# Mutating an antibody Fv against a putative monooxygenase

Our target is a putative monooxygenase from Pseudomonadota.

Target sequence: MSTLVIIGSAKAKPGKADEFRAVLRSLLLPTLAEEGCLRYEMNESEDGQSWVFTELWESRALWDRHMESPQLARYKAVVEDLSEYWTIFRGHMVRPGL

Starting Fv, numbered sequentially along each chain: VH: QVQLQESGPGLVKPSETLSLTCTVSGFSSPLRVYHWVRQAPGKGLEWLGVIMLSGDTYYNTPFTSRLTISVDTSKNQFSLKLSSVTAADTAVYYCARARGDTMGHWGQGTLVTVSS VL: EIVLTQSPDFQSVTPKEKVTITCRASQSVLFLLHWYQQKPDQSPKLLIKHADELESGIPSRFSGSGSGTDFTLTINSLEAEDAATYYCQQLFSLLSTFGQGTKLEIK

Predicted structure:
């Protein structure tokens, strides 16, 4: 059983950055309180128009439950009008060699 | 069965530090997000602060200079310290475990009286 | 800081009546508004989450509605055991806040 690394990337539509930031920020504490969430960090670009989420989850199954939750579906509906695009990277941590 | 239990002195003298511990049991997973909330006699609920699994803390604005919330993951405990207390700090103090963006599990509360 | 203002502060009610309690936020909290019930000498208990989602084990006479800034808790047919203080709470901001409370008493 290996931990899951997620990198989520998002960009706001023109003129929507402030609203999008507020909505994305509101996800932080709820997600950190979910079963299996080990890390959930929101990183904002220098121009304030894009964000990168760095996430660590105990398992893919627990992340899948998060992604399928009714709460996240409501967030997806709200952000659809605010985001220009989303992307998701799924992977695992590669440690330094010896 | 999830249980949260607050413990600490029931009486604290003015100008001293109020110190409470919340012991968490019955969870199968690591410590998560925990809140402290208080309620003065006959008054409403007042949110004090939150501690994340990372150890990061966020405090309600009036308390930023007096409040410290910490966690001891080896003991499944988290603590509240409130310095320089006055009679206005007399309240029932609750710890609560977050469930998503709600406070889904609450301790029974412990009354702390600030009096000479 | 997001201020939550409840109305009314107090209401004397009769069993079987429909009771409505409102919560207004000083700025939008989307759907991240929750309702708690607190009976005398007890810890608060979650009733409604995310404005309109009934918590498991809560009687169906309780319901919630609203989004953005205006929210309503409804008890459709009041029971004597519903005499309690009700609080709205938001966690849209990391600085969580509670409304001032609404106390219901039986006439």

Every structure and binding outcome here comes from prediction, and none has been measured.

## Round 1: heavy-chain P30H+G100M

After heavy-chain P30H+G100M, the predicted interface is less stable. In our starting template, heavy-chain Pro30 grazes target Glu58, and Gly100 brushes target Leu29, Pro30 and Ala33. The mutant cannot be placed reliably. Methionine may crowd that helix, but we cannot separate the two mutations.

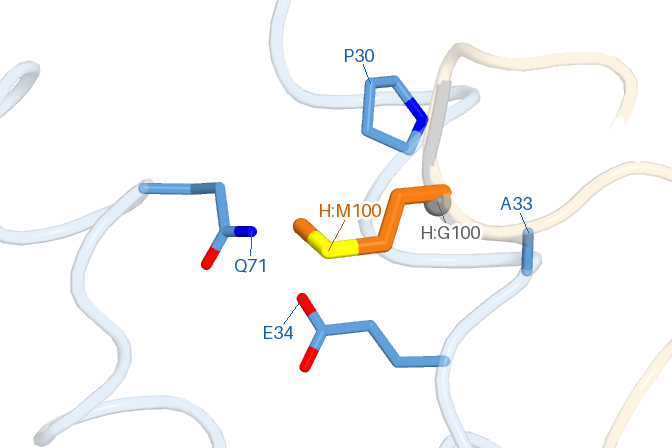
Heavy-chain G100M, with the old side chain gray, the new one orange, and target Pro30, Ala33, Glu34 and Gln71 blue. Each close-up shows one of several predicted models, with close polar atoms joined by dashes; the text goes by what most predictions agree on, which may be fewer bonds.

## Round 2: heavy-chain L31V+D101A

Heavy-chain L31V+D101A increases predicted affinity, so this becomes our template. Val31 lightly touches target Ala33, where leucine had no steady contact. Ala101 rests against target Pro30 as aspartate did, while heavy-chain Arg32 loses target Glu35. Removing a charge beside a nonpolar proline ring may help, though either mutation could be responsible.

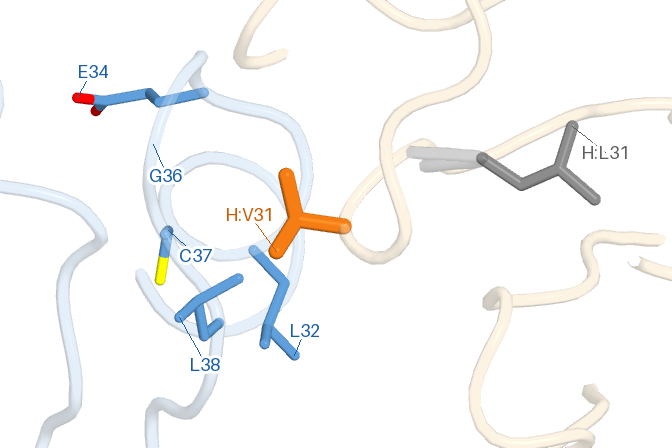
Heavy-chain L31V near target Leu32, Glu34 and Leu38, with the old binder laid onto the new pose.

## Round 3: light-chain D52W+L91D

For light-chain D52W+L91D, the computed verdict is a greatly impaired binder. In the template, Asp52 forms a salt bridge with target Arg74, and Leu91 lies against target Leu29. We get no trustworthy pose, but losing an ion pair and putting charge beside a leucine could both be costly.

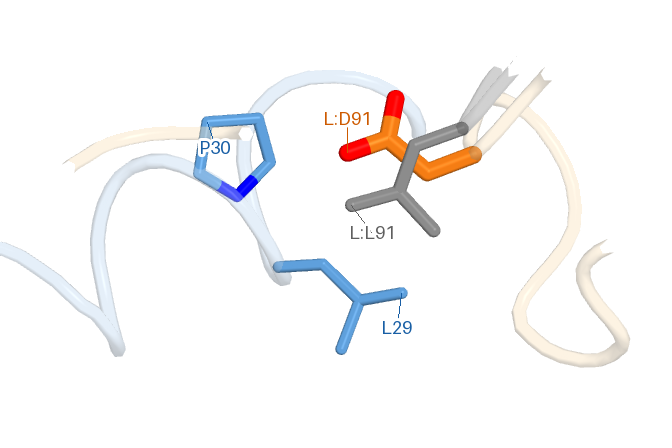
Light-chain L91D beside target Leu29 and Pro30.

## Round 4: heavy-chain M103F + light-chain E53T

Here heavy-chain M103F + light-chain E53T keeps predicted binding about steady, and the template stays. Neither residue at heavy-chain 103 makes steady target contact. Thr53 only skims target Arg74, giving up glutamate's salt bridge, and heavy-chain Val33 loses target Leu29. So that bridge seems dispensable, at least in this pairing.

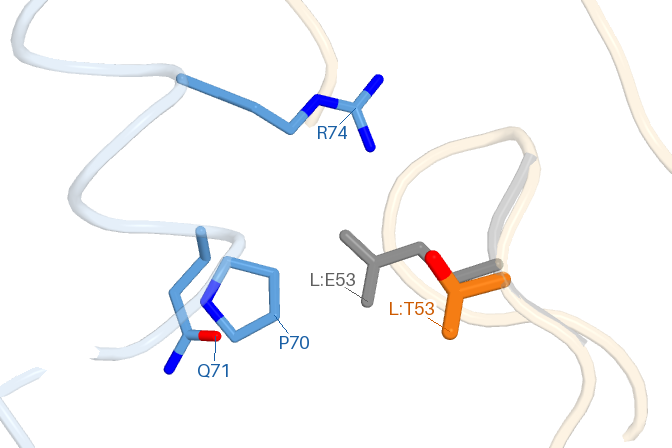
Light-chain E53T beside target Pro70, Gln71 and Arg74.

## Round 5: light-chain E53Y+L94K

After light-chain E53Y+L94K, the modelled interface is far less stable. The template's Glu53 pairs with target Arg74, and its Leu94 meets target Leu29. With no dependable mutant pose, we can only suspect that tyrosine's bulk or lysine's positive charge fits poorly.

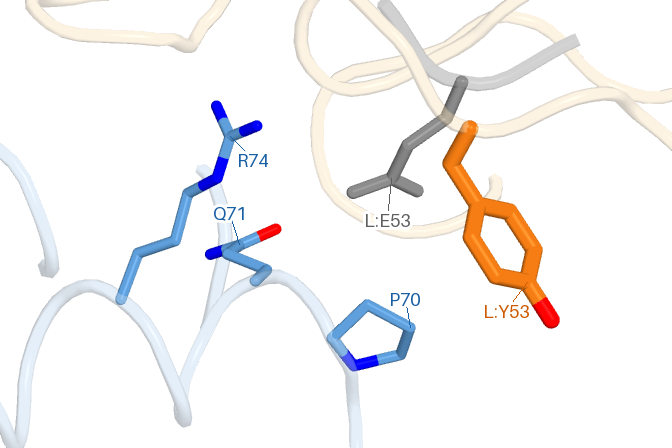
Light-chain E53Y with target Pro70, Gln71 and Arg74.

## Round 6: heavy-chain V33Y + light-chain L32M

Heavy-chain V33Y + light-chain L32M sharply decreases predicted affinity. Heavy-chain Val33 nestles among target Leu29, Leu32 and Ala33, whereas light-chain Leu32 just grazes target Ser26 and Tyr75. The mutant finds no convincing placement, perhaps because tyrosine overfills the valine's space.

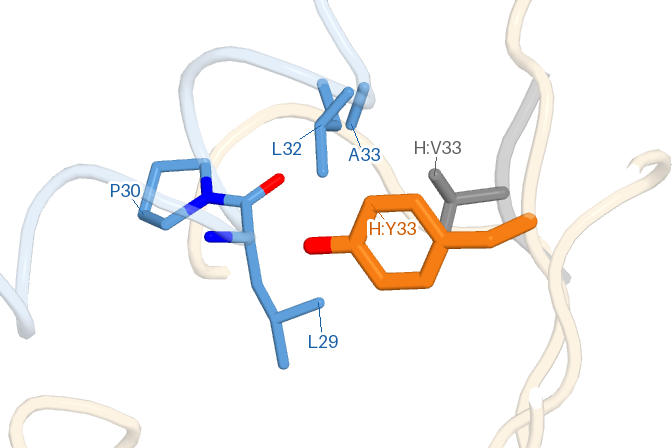
Heavy-chain V33Y among target Leu29, Pro30, Leu32 and Ala33.

## Round 7: light-chain F31I+E53D

The light-chain F31I+E53D variant is predicted to be a much poorer binder. Phe31 lies across target Gln71, Arg74 and Tyr75. Isoleucine loses Tyr75, although light-chain Leu30 picks it up. The shorter Asp53 no longer bridges to target Arg74. Lost aromatic packing plausibly contributes, but the two losses come together.

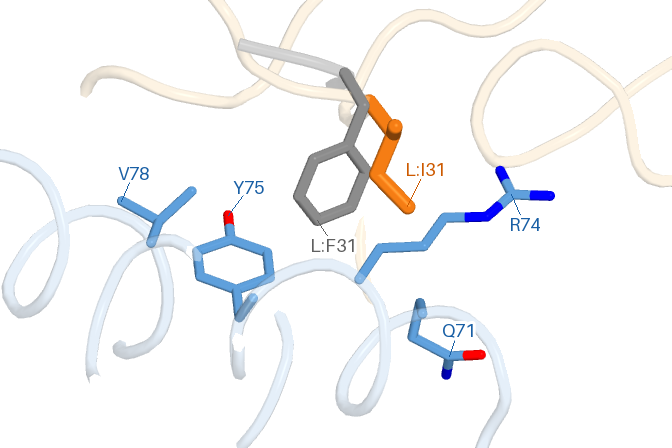
Light-chain F31I against target Gln71, Arg74, Tyr75 and Val78.

## Round 8: heavy-chain G100L + light-chain E53Q

Here heavy-chain G100L + light-chain E53Q lowers predicted binding steeply. Gly100 sits just within reach of target Pro30 and Ala33, so leucine may lack room. Glutamine also removes the charge that paired with target Arg74. No reliable pose emerges to check either idea.

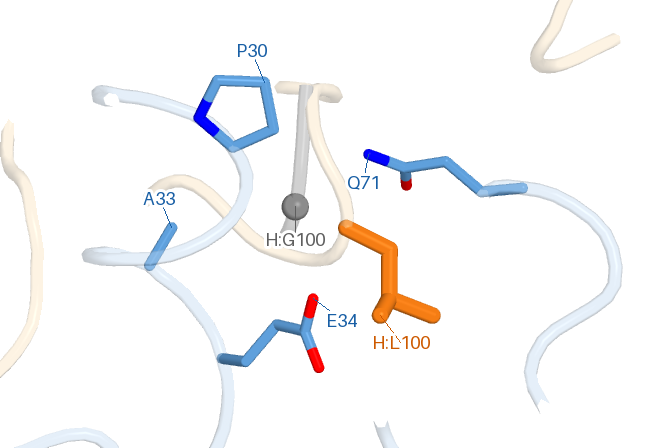
Heavy-chain G100L near target Pro30, Ala33, Glu34 and Gln71.

## Round 9: heavy-chain V50Y + light-chain L30Y

After heavy-chain V50Y + light-chain L30Y, we expect a far less stable interface. Heavy-chain Val50 contacts target Leu29, and light-chain Leu30 contacts target Val23 and Val78. The mutant's placement is uncertain, but these aliphatic patches may not accommodate large rings with polar tips.

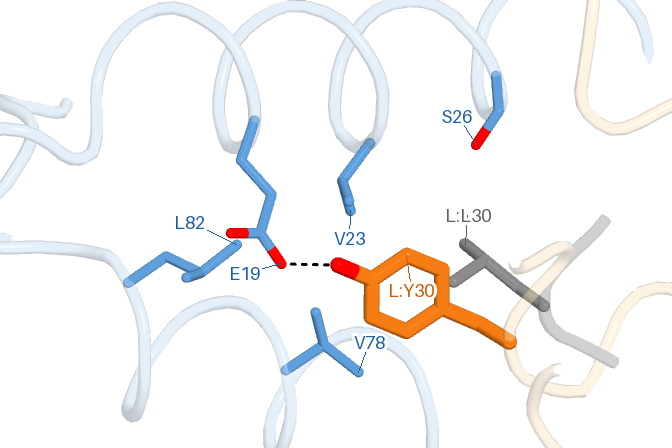
Light-chain L30Y near target Val23, Ser26 and Val78.

## Round 10: heavy-chain Y58I + light-chain L94E

Heavy-chain Y58I + light-chain L94E increases computed affinity, and we carry both mutations forward. Light-chain 94 trades packing against target Leu29 for a salt bridge with target Arg25. That nearby positive charge might also explain the earlier lysine result. Heavy-chain 58 has no steady contact before or after, though it could contribute indirectly.

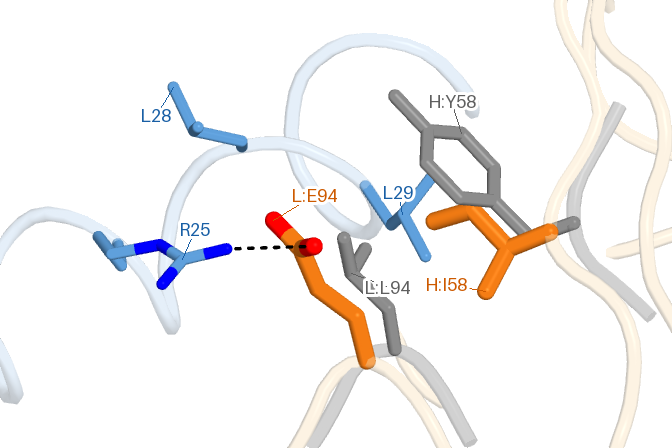
Light-chain L94E and heavy-chain Y58I, with target Arg25, Leu28 and Leu29.

## Round 11: heavy-chain V33Y + light-chain E53Y

For heavy-chain V33Y + light-chain E53Y, the predicted verdict is a severely impaired binder. In our new template, Val33 meets target Leu32 and Ala33, and Glu53 bridges to target Arg74. The mutant has no credible pose. Each tyrosine has now appeared in two poor pairs, which suggests crowding without isolating either.

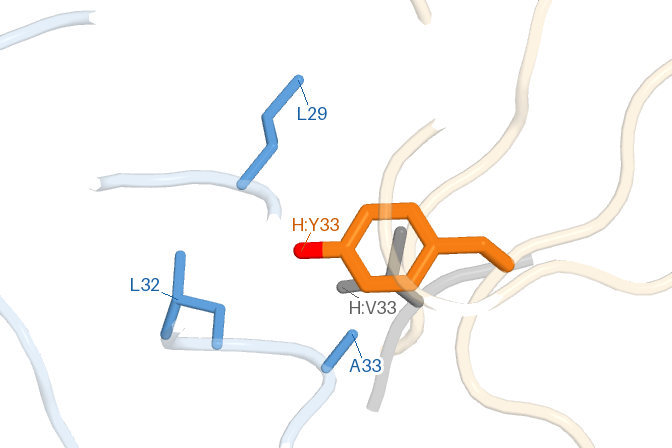
Heavy-chain V33Y beside target Leu29, Leu32 and Ala33.

## Round 12: heavy-chain R32M + light-chain F31D

Heavy-chain R32M + light-chain F31D greatly decreases modelled affinity. The template's Arg32 hydrogen-bonds to the backbone of target Cys37 and touches target Leu38. Methionine loses that bond and lies against target Leu32 and Leu38, while heavy-chain Ser29 gains a hydrogen bond to target Glu58.

On the light chain, Asp31 forms a salt bridge with target Arg74 but gives up target Gln71 and Tyr75. Light-chain Glu53 loses its own bridge, and light-chain Leu30 loses target Val23. The new polar contacts apparently cannot repay these losses.

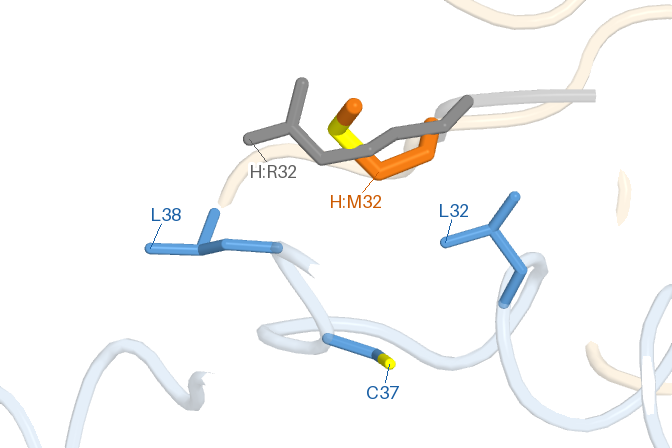
Heavy-chain R32M with target Leu32, Cys37 and Leu38.

## Round 13: heavy-chain A98V + light-chain D52K

Here heavy-chain A98V + light-chain D52K lowers expected binding sharply. Ala98 only brushes target Ala33, while Asp52 pairs with target Arg74. Lysine could repel that arginine, and valine could add crowding, but the mutant's pose is too uncertain to tell.

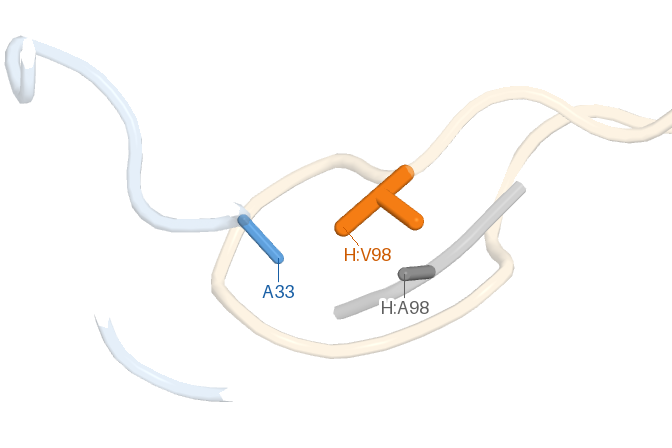
Heavy-chain A98V beside target Ala33.

## Round 14: heavy-chain G100F + light-chain E53N

After heavy-chain G100F + light-chain E53N, the predicted interface is far less stable. Where glycine hardly reached the target, Phe100 presses against its Leu27, Pro30, Glu34, Gln71 and Tyr75. Light-chain Phe92 gains target Val23, while Asn53 loses the bridge to target Arg74. These contacts do not readily explain so large a drop, though fitting the ring might impose strain.

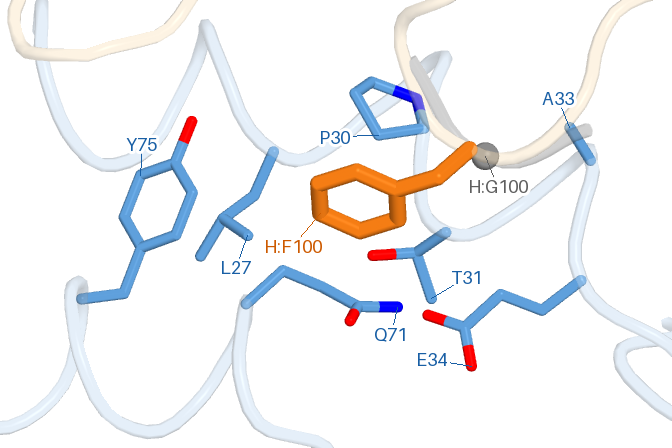
Heavy-chain G100F among target Leu27, Pro30, Glu34, Gln71 and Tyr75.

## Round 15: heavy-chain R32L + light-chain L32V

Heavy-chain R32L + light-chain L32V leaves predicted affinity essentially unchanged, so we keep the template. The heavy-chain leucine loses arginine's hydrogen bond to target Cys37 but rests against target Leu32 and Leu38. The light-chain valine still grazes target Tyr75, though no longer Ser26. Both positions appear to have some latitude.

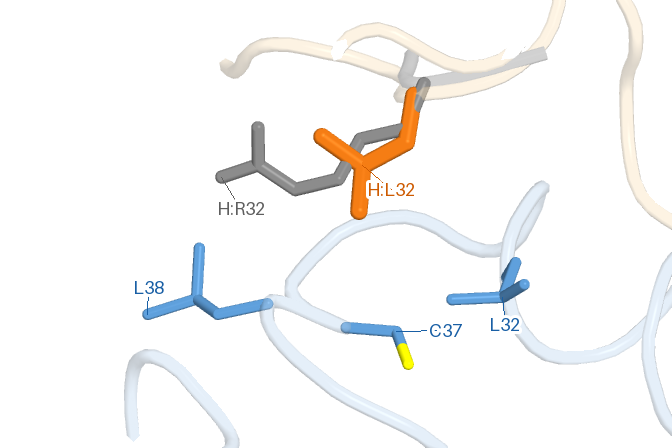
Heavy-chain R32L with target Leu32, Cys37 and Leu38.

## Round 16: light-chain L91S

For light-chain L91S, the computed verdict is an improved binder, and we adopt it. Leucine's packing against target Leu29 gives way to a faint contact with target Ser26. This lone mutation earns the credit, although the contacts do not show why. Perhaps a small, neutral residue lets the loop settle better.

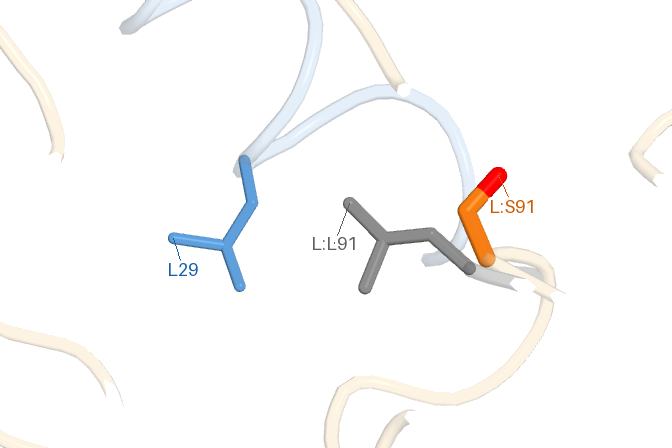
Light-chain L91S beside target Leu29.

## Heavy-chain L31V+Y58I+D101A with light-chain L91S+L94E

Our best design carries these five mutations and is predicted to bind far better than the start, with a confidently modelled interface.

Final sequence: VH: QVQLQESGPGLVKPSETLSLTCTVSGFSSPVRVYHWVRQAPGKGLEWLGVIMLSGDTIYNTPFTSRLTISVDTSKNQFSLKLSSVTAADTAVYYCARARGATMGHWGQGTLVTVSS VL: EIVLTQSPDFQSVTPKEKVTITCRASQSVLFLLHWYQQKPDQSPKLLIKHADELESGIPSRFSGSGSGTDFTLTINSLEAEDAATYYCQQSFSELSTFGQGTKLEIK

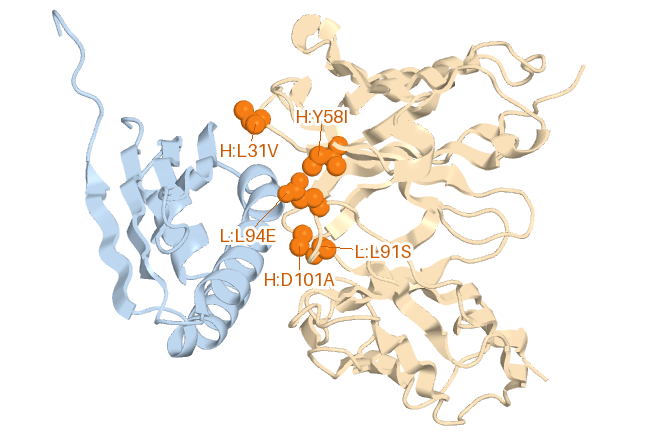
The whole final complex, with the target pale blue, the binder pale orange, and side chains that differ from the start as orange spheres.

So what does this target want? Along its helix bearing Leu29, Pro30, Leu32 and Ala33, the predictions favor modest nonpolar side chains: heavy-chain Val33, Met52 and Ala101. They favor hydrophobic packing from the light chain too, with Leu30 on target Val23 and Val78, Phe92 on target Ala22 and Ser26, and aromatic Phe31 joining Leu32 on target Tyr75.

At the target's arginines, they favor acids: light-chain Glu94 for Arg25, and light-chain Asp52 and the seemingly more negotiable Glu53 for Arg74, where light-chain His50 adds a backbone hydrogen bond.

Finally, they favor keeping heavy-chain 100 tiny and light-chain 91 small and neutral. With the caution that these mutations came in pairs, the predictions argue against tyrosine at heavy-chain 33 or 50 and light-chain 30 or 53, lysine at light-chain 52 or 94, and losing the ring at light-chain 31.